The target was a T9SS type A sorting domain-containing protein from Polaribacter atrinae, possibly a single domain of it, and the binder was an antibody Fv.

Target sequence: MNNFTIKSKEKELIISSKEVIEKVQIYNLLGQNVTTKINLLKQPEVKVNTASFNKGIYIVRVKNSNGSFTKKININ

Starting Fv: VH: EVQLVESGGGLVKPGGSLKLSCAASGFTFSKYVMSWVRQSPEKRLEWVAEVNIGGDETYYPDTLTGRFTISRDNAKNTLYLEMTSLRSEDTAMYYCASSENENDYWGQGTLVTVSA VL: DIVMTQSPSSLAVSVGEKVTMSCRSSQSLKIPDTDDNLLAWFQQKPGQSPKMLIYWASKRLSGVPDRFTGSGSGTDFTLTISSVQAEDLAVYYCKQIYDGQTFGGGTKLEIK

Computed backbone of the complex, before any changes:
Amino acid sequence: MNNFTIKSKEKELIISSKEVIEKVQIYNLLGQNVTTKINLLKQPEVKVNTASFNKGIYIVRVKNSNGSFTKKININ
Amino acid sequence: EVQLVESGGGLVKPGGSLKLSCAASGFTFSKYVMSWVRQSPEKRLEWVAEVNIGGDETYYPDTLTGRFTISRDNAKNTLYLEMTSLRSEDTAMYYCASSENENDYWGQGTLVTVSA
Amino acid sequence: DIVMTQSPSSLAVSVGEKVTMSCRSSQSLKIPDTDDNLLAWFQQKPGQSPKMLIYWASKRLSGVPDRFTGSGSGTDFTLTISSVQAEDLAVYYCKQIYDGQTFGGGTKLEIK
């Protein structure tokens, strides 16, 4: 199974994957695309600035060579 | 009191252009992702454009890419939709909308009619 | 693209009756490893803009009456109005938010 992890820290998400991350999309609770510009050159850890995000539940979709994977995360 | 007020709709001939505006008040506009949703005369709802809080990322359905441009001016609390190469199937009520943290905000819509 | 199909296209009931309407998706809307399904229900009364009633298949937004119940999982979803009121006259739409955003064709509810 291809795994990636998401760690929510103050004002950022850290997305780590064994495979190269090709795309990251982030959606709010009600389905709006809140994805910000993401530097995909900084791997294997991709950092997403969430300072402008409201606290709450988000849906993160990550695409890599093995497919598209979706996780629910909470930004505190 | 949250308000979203669309304007700029009207009658336009096929191939023409229109720019819609949505004036926002009653919430911190710069903290909300904004969208345009349209409703056809047959009452079908279709998401047509979305822009992130900073205005630097925009999203469209594949069928509309290249004809519609969403933008925002956070200093004026205003959302825009520029539509070009309009066709009869673009005739619809155009709503601006936003959803965040269990808040579902919609304007009243502005009517766009594309007819010869 | 995820296709959303609603049925019936219209129905008419008397005040106080129970109404059930269906929404089906061409793909599962379930978030893997969770019980959460990314489907919303909207109500549009005559002359008004749409209003979200339910998100994540079963969660009512604040101010939505208890008579509105969303249920279902995967590809099959149901909106139930347990005792219809006159003000429930509307078109009801489902919307998937799993991949992009797609509305169903709507179910028109009429009051006899």

The site comprised the target loop from N28 to K37, a second loop from A51 to K55, and strands bearing I57, I59, R61, T70 and K72. It combined a hydrophobic patch around L29 and L30 with polar and basic surroundings. Binder residues are marked HC (heavy chain) or LC (light chain), and unmarked residues belong to the target. Numbering is sequential along each chain. All structures and binding outcomes were predicted from modeled complexes, not measured.

The first mutant, LC Y55->L + LC Y98->K, was predicted to impair binding severely. LC Y55 had rested against L29 and L30, and the backbone of LC Y98 had hydrogen-bonded to R61. The mutant could not be placed reliably on the target. Leucine may have covered the patch less well, or lysine may have repelled R61. The starting Fv remained the working design.

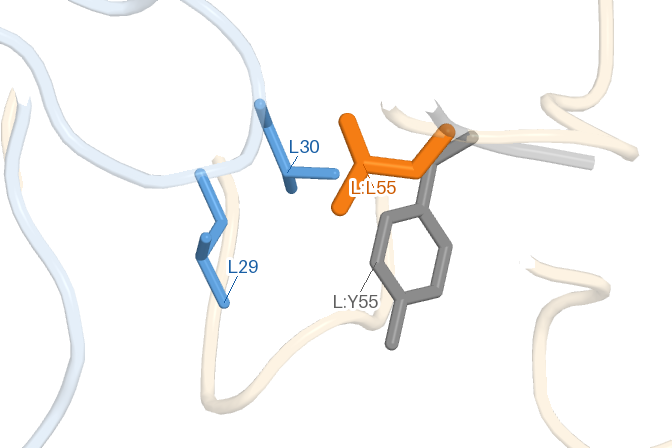
LC Y55->L beside L29 and L30, with the old side chain in gray, the new one in orange and target residues in blue. In every panel, a dashed line is a polar contact in that particular model; the text goes by what most predictions agree on, which may be fewer bonds.

HC M34->N + LC D36->Q was expected to hurt greatly, and the model settled on no convincing arrangement. LC D36 had formed a salt bridge with K72, which neutral glutamine could not reproduce. HC M34 had only grazed Q32, but this position usually faces the antibody core, so a polar replacement may also have unsettled CDR-H1.

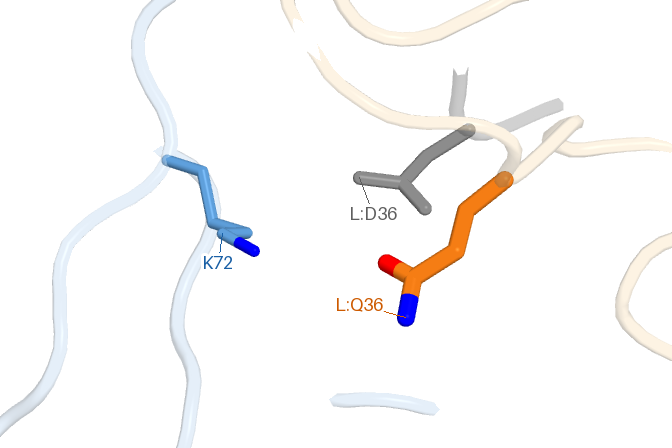
LC D36->Q next to target K72.

HC S35->L + LC Y98->T was predicted to destabilize the complex sharply. HC S35 had hydrogen-bonded to Q32, something the larger, nonpolar leucine side chain could not do. Threonine could in principle have kept the backbone bond from LC Y98 to R61, but the geometry was too uncertain to tell.

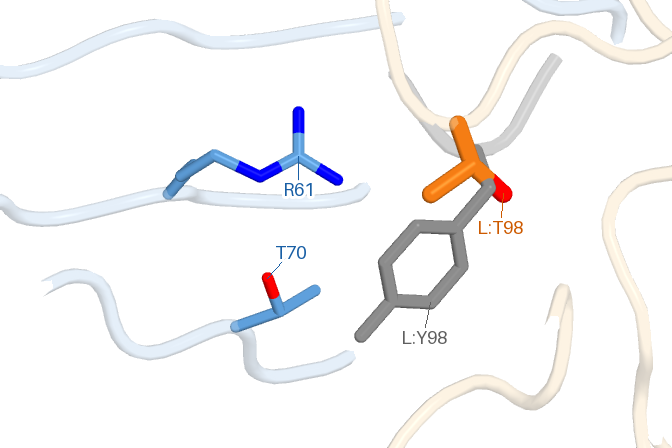
LC Y98->T laid onto the earlier design's pose, with target R61 and T70.

For HC Y59->Q + LC P32->L, binding was predicted to diminish greatly, with no dependable placement of the Fv. HC Y59 had lain against N33 and hydrogen-bonded to the T35 backbone, whereas LC P32 had merely brushed T70. Losing the tyrosine was a plausible cause, although replacing proline could also have reshaped CDR-L1.

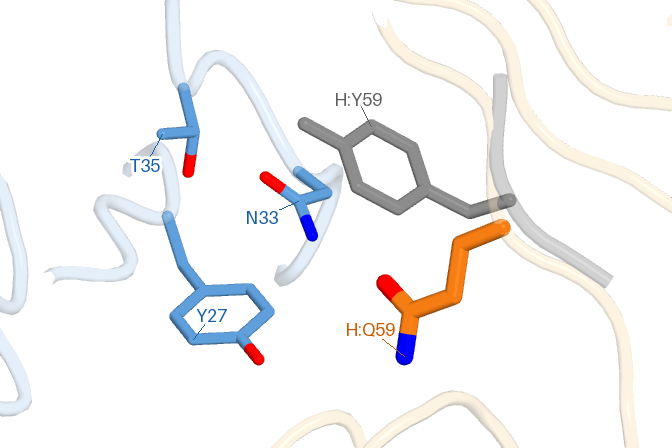
HC Y59->Q laid onto the earlier design's pose, with target Y27, N33 and T35.

HC E57->Q + LC P32->D was predicted to improve binding. LC D32 now packed against T70 and hydrogen-bonded with it, perhaps because aspartate offered a carboxylate and the backbone NH that proline lacks. HC Q57, like the glutamate before it, only skimmed T35 through K37. Elsewhere, LC I31 reached T70 and K71 and the HC K31 backbone bonded to N54, while HC N52 lost its bond to T35. Both substitutions entered the working design.

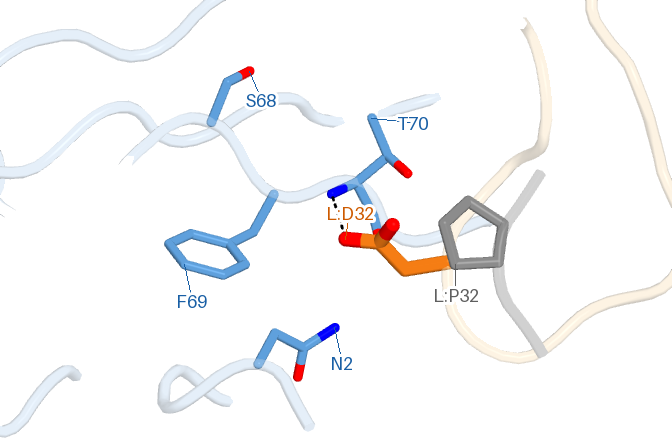
LC P32->D with target N2, S68, F69 and T70.

HC N101->Y + LC D33->Y was predicted to impair binding strongly. HC Y101 turned glancing contacts into packing against N54 and K55 and a hydrogen bond to the K55 backbone, while LC position 33 stayed marginal, near N2. However, HC K31 lost its bond to N54, and LC D99 came away from R61. The added bulk may have won local contacts at the expense of the wider fit.

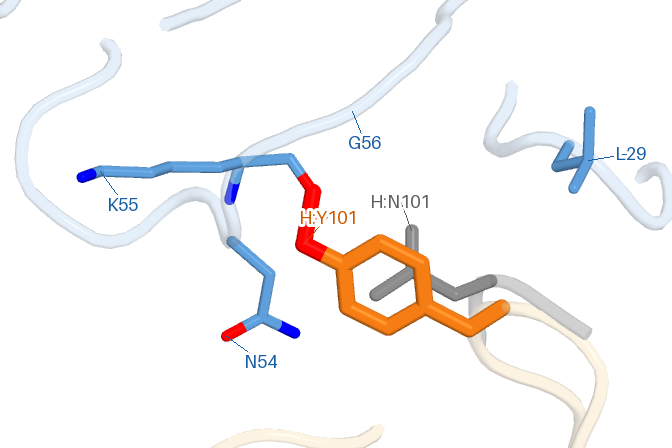
HC N101->Y among target L29, N54, K55 and G56.

HC S35->T + LC D36->S was expected to hurt badly, and yielded no trustworthy binding geometry. Serine lacked the charge that had paired LC D36 with K72. Threonine retained the hydroxyl that HC S35 had offered Q32, but its extra methyl group may have crowded that contact. The two effects could not be separated.

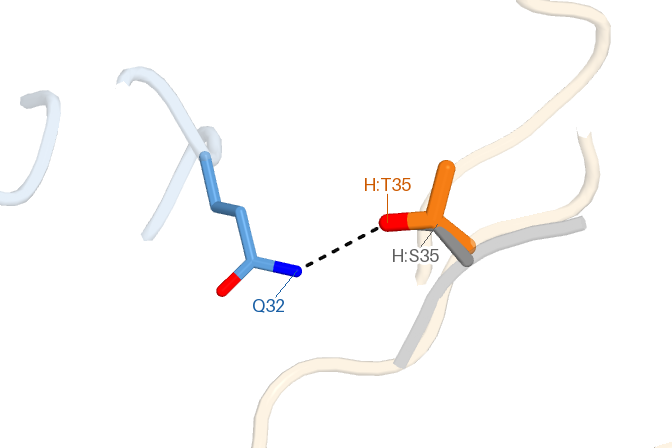
HC S35->T next to target Q32.

With HC E50->A + HC N101->W, the complex was predicted to be greatly destabilized, and its arrangement was unresolved. HC E50 had packed against Q32 and hydrogen-bonded to the N33 backbone, roles probably beyond alanine's reach. Tryptophan also put a large ring where HC N101 had made only light contact, near N54 and K55.

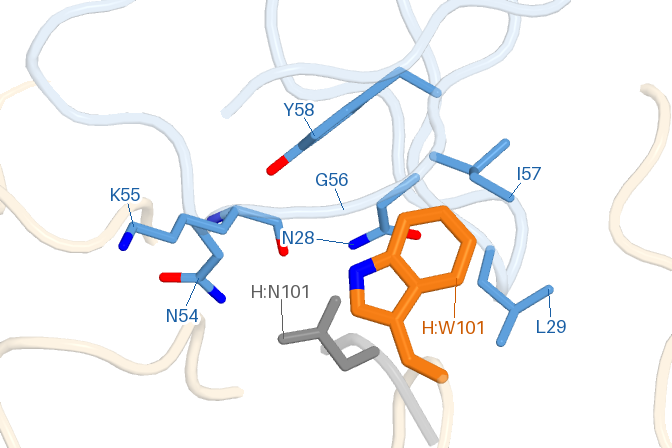
HC N101->W with target N28, L29 and N54 through Y58.

HC I53->L + LC I97->T was predicted to boost binding. HC L53 stayed against S52, and the smaller LC T97 kept contact with G31 but gave up L30. HC K31 gained a bond to the S52 backbone and packing against N54, and HC N52 recovered its bond to T35. In exchange, HC S99 packed less against Q32 and HC E100 lost its bond to N28. A small resettling of the Fv may have explained the benefit. Both substitutions joined the working design.

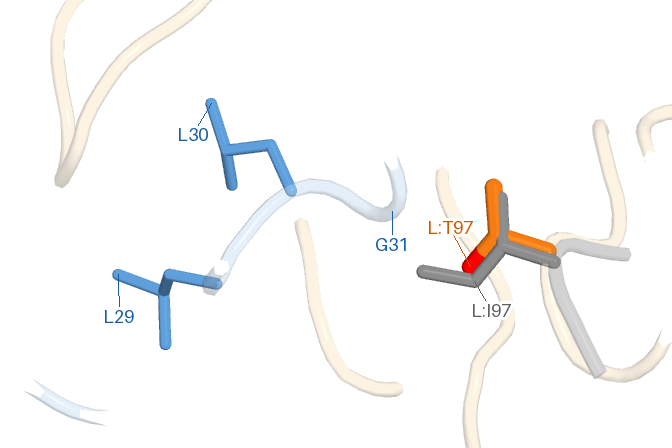
LC I97->T beside target L29, L30 and G31.

HC Y59->L + LC T97->V was predicted to diminish binding substantially. HC L59 scarcely reached N33, where the tyrosine had packed, while LC V97 still met G31. HC E100 regained its bond to N28, but hydrogen bonds from HC S99 to Q32 and from HC N101 to the K55 backbone disappeared. Either the missing aromatic ring or the missing threonine hydroxyl could have been responsible.

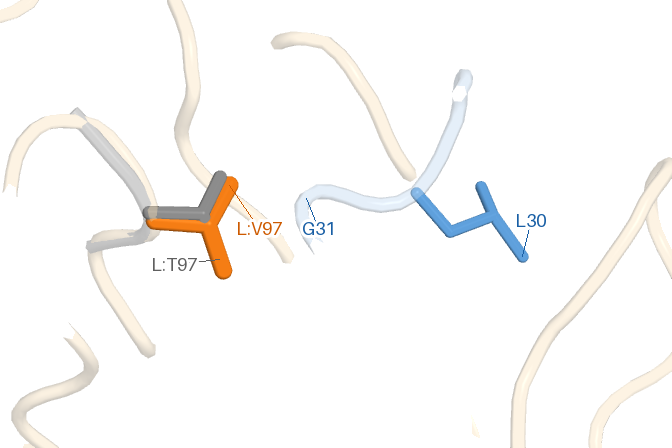
LC T97->V beside target L30 and G31.

HC N103->L + LC W56->L was predicted to destabilize the complex severely. LC W56 had spanned L29, I57, I59 and K72 and hydrogen-bonded to the L29 backbone, whereas leucine retained only packing against L29. HC position 103 remained at the fringe of L30. HC S35 and HC S99 also lost bonds to Q32, and new contacts with N28, K37 and K72 did not compensate. The broad indole, with its NH donor, seemed better suited to this patch than a short aliphatic group.

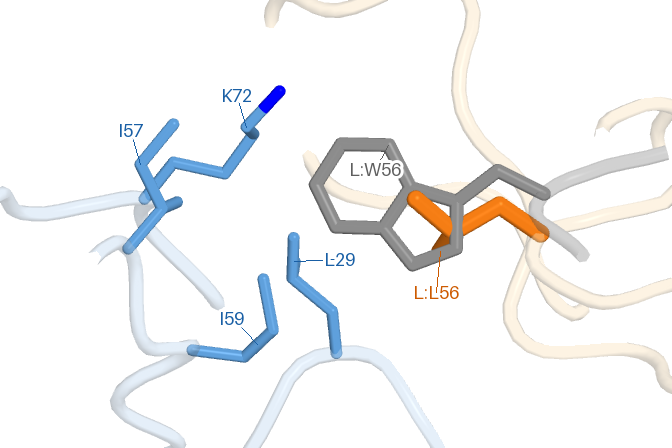
LC W56->L with target L29, I57, I59 and K72.

HC L53->Q + HC Q57->E was predicted to leave binding about the same. HC Q53 traded packing against S52 for a hydrogen bond to it and contact with V34, while HC E57 withdrew from T36. HC K31 shifted its bond from S52 to A51, and HC E100 lost its bond to N54. Gains and losses apparently balanced, and the working design was retained.

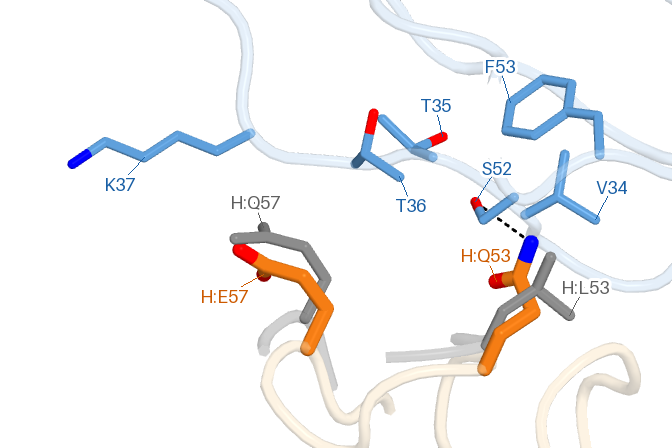
HC L53->Q + HC Q57->E with target V34 through K37, S52 and F53.

HC S99->Y + LC Y98->G was expected to hurt considerably. HC Y99 lay against L29 and L30 but lacked the serine's hydrogen bonds to N28 and Q32. LC G98 kept the backbone bond to R61 yet had no side chain to pack there. Contacts from HC K31 and HC E100 to the loop carrying S52 and N54 also fell away. Extra hydrophobic contact appeared to be a poor exchange for these losses.

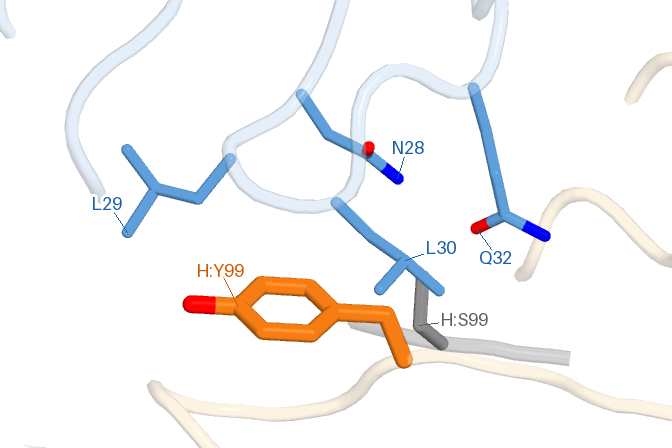
HC S99->Y among target N28, L29, L30 and Q32.

HC D56->T + HC E100->V was predicted to impair binding. HC D56 had lightly touched K37, and HC E100 had packed against and hydrogen-bonded to N54. Neither replacement held a consistent contact. Although HC E102 gained packing against L29, HC S35 lost its bond to Q32 and HC S99 its bond to N28. Valine probably suited this polar edge poorly, and removing negative charge near a basic surface may have added to the cost.

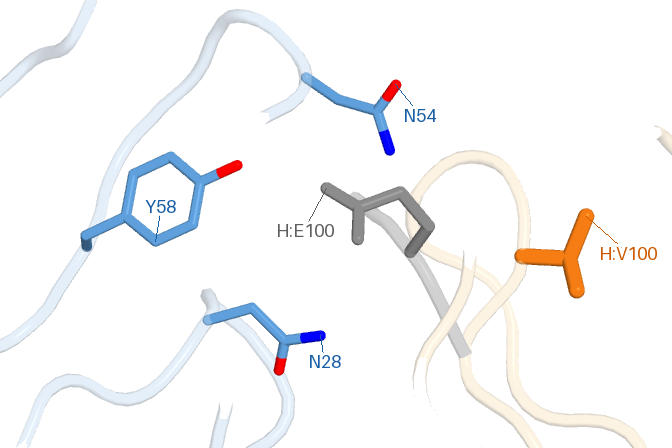
HC E100->V with target N28, N54 and Y58.

HC V33->S + HC D56->Y was predicted to diminish binding steeply, with no credible docked arrangement. HC V33 had nestled against Q32 and V34, and serine offered less nonpolar surface for that role. Tyrosine replaced a small acidic residue near K37 with a bulky neutral one, so either substitution may have contributed.

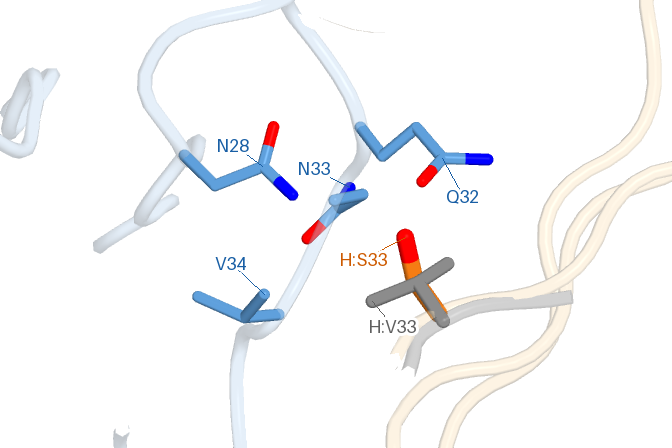
HC V33->S laid onto the earlier design's pose, with target N28, Q32, N33 and V34.

The best design overall carried HC I53->L + HC E57->Q + LC P32->D + LC I97->T. Together these were predicted to improve binding greatly over the starting Fv, although confidence in the modeled interface was only moderate.

Final Fv: VH: EVQLVESGGGLVKPGGSLKLSCAASGFTFSKYVMSWVRQSPEKRLEWVAEVNLGGDQTYYPDTLTGRFTISRDNAKNTLYLEMTSLRSEDTAMYYCASSENENDYWGQGTLVTVSA VL: DIVMTQSPSSLAVSVGEKVTMSCRSSQSLKIDDTDDNLLAWFQQKPGQSPKMLIYWASKRLSGVPDRFTGSGSGTDFTLTISSVQAEDLAVYYCKQTYDGQTFGGGTKLEIK

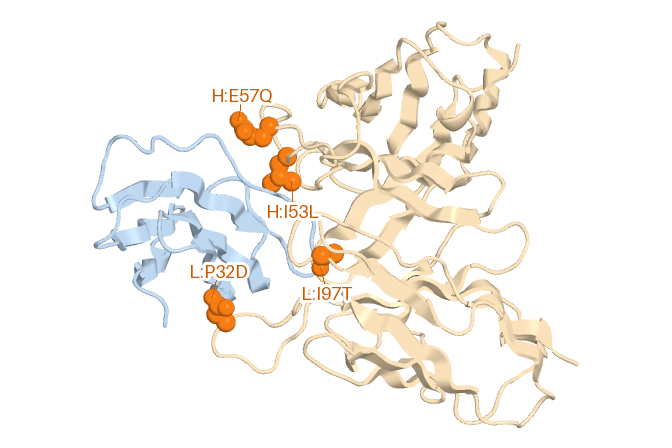
The whole final complex, with the target in pale blue, the binder in pale orange and side chains that differ from the start as orange spheres.

The predictions favored aromatic cover from LC Y55 and LC W56 over the patch formed by L29, L30, I57 and I59. Around Q32 and N33, they favored small polar side chains at HC S35 and HC S99, supported by nonpolar HC V33, acidic HC E50 and aromatic HC Y59. At the rim, the preferred designs paired LC D36 with K72, LC D32 with T70, LC Y98 with R61 and HC E100 with N54, and kept compact LC T97 against G31. HC positions 53 and 57 appeared more tolerant. Because every mutant carried two substitutions, these individual preferences remained inferences. The changes to avoid, as far as the models showed, were shrinking the interface aromatics, removing the acid facing K72, crowding the serines near Q32 and placing large rings at HC position 101.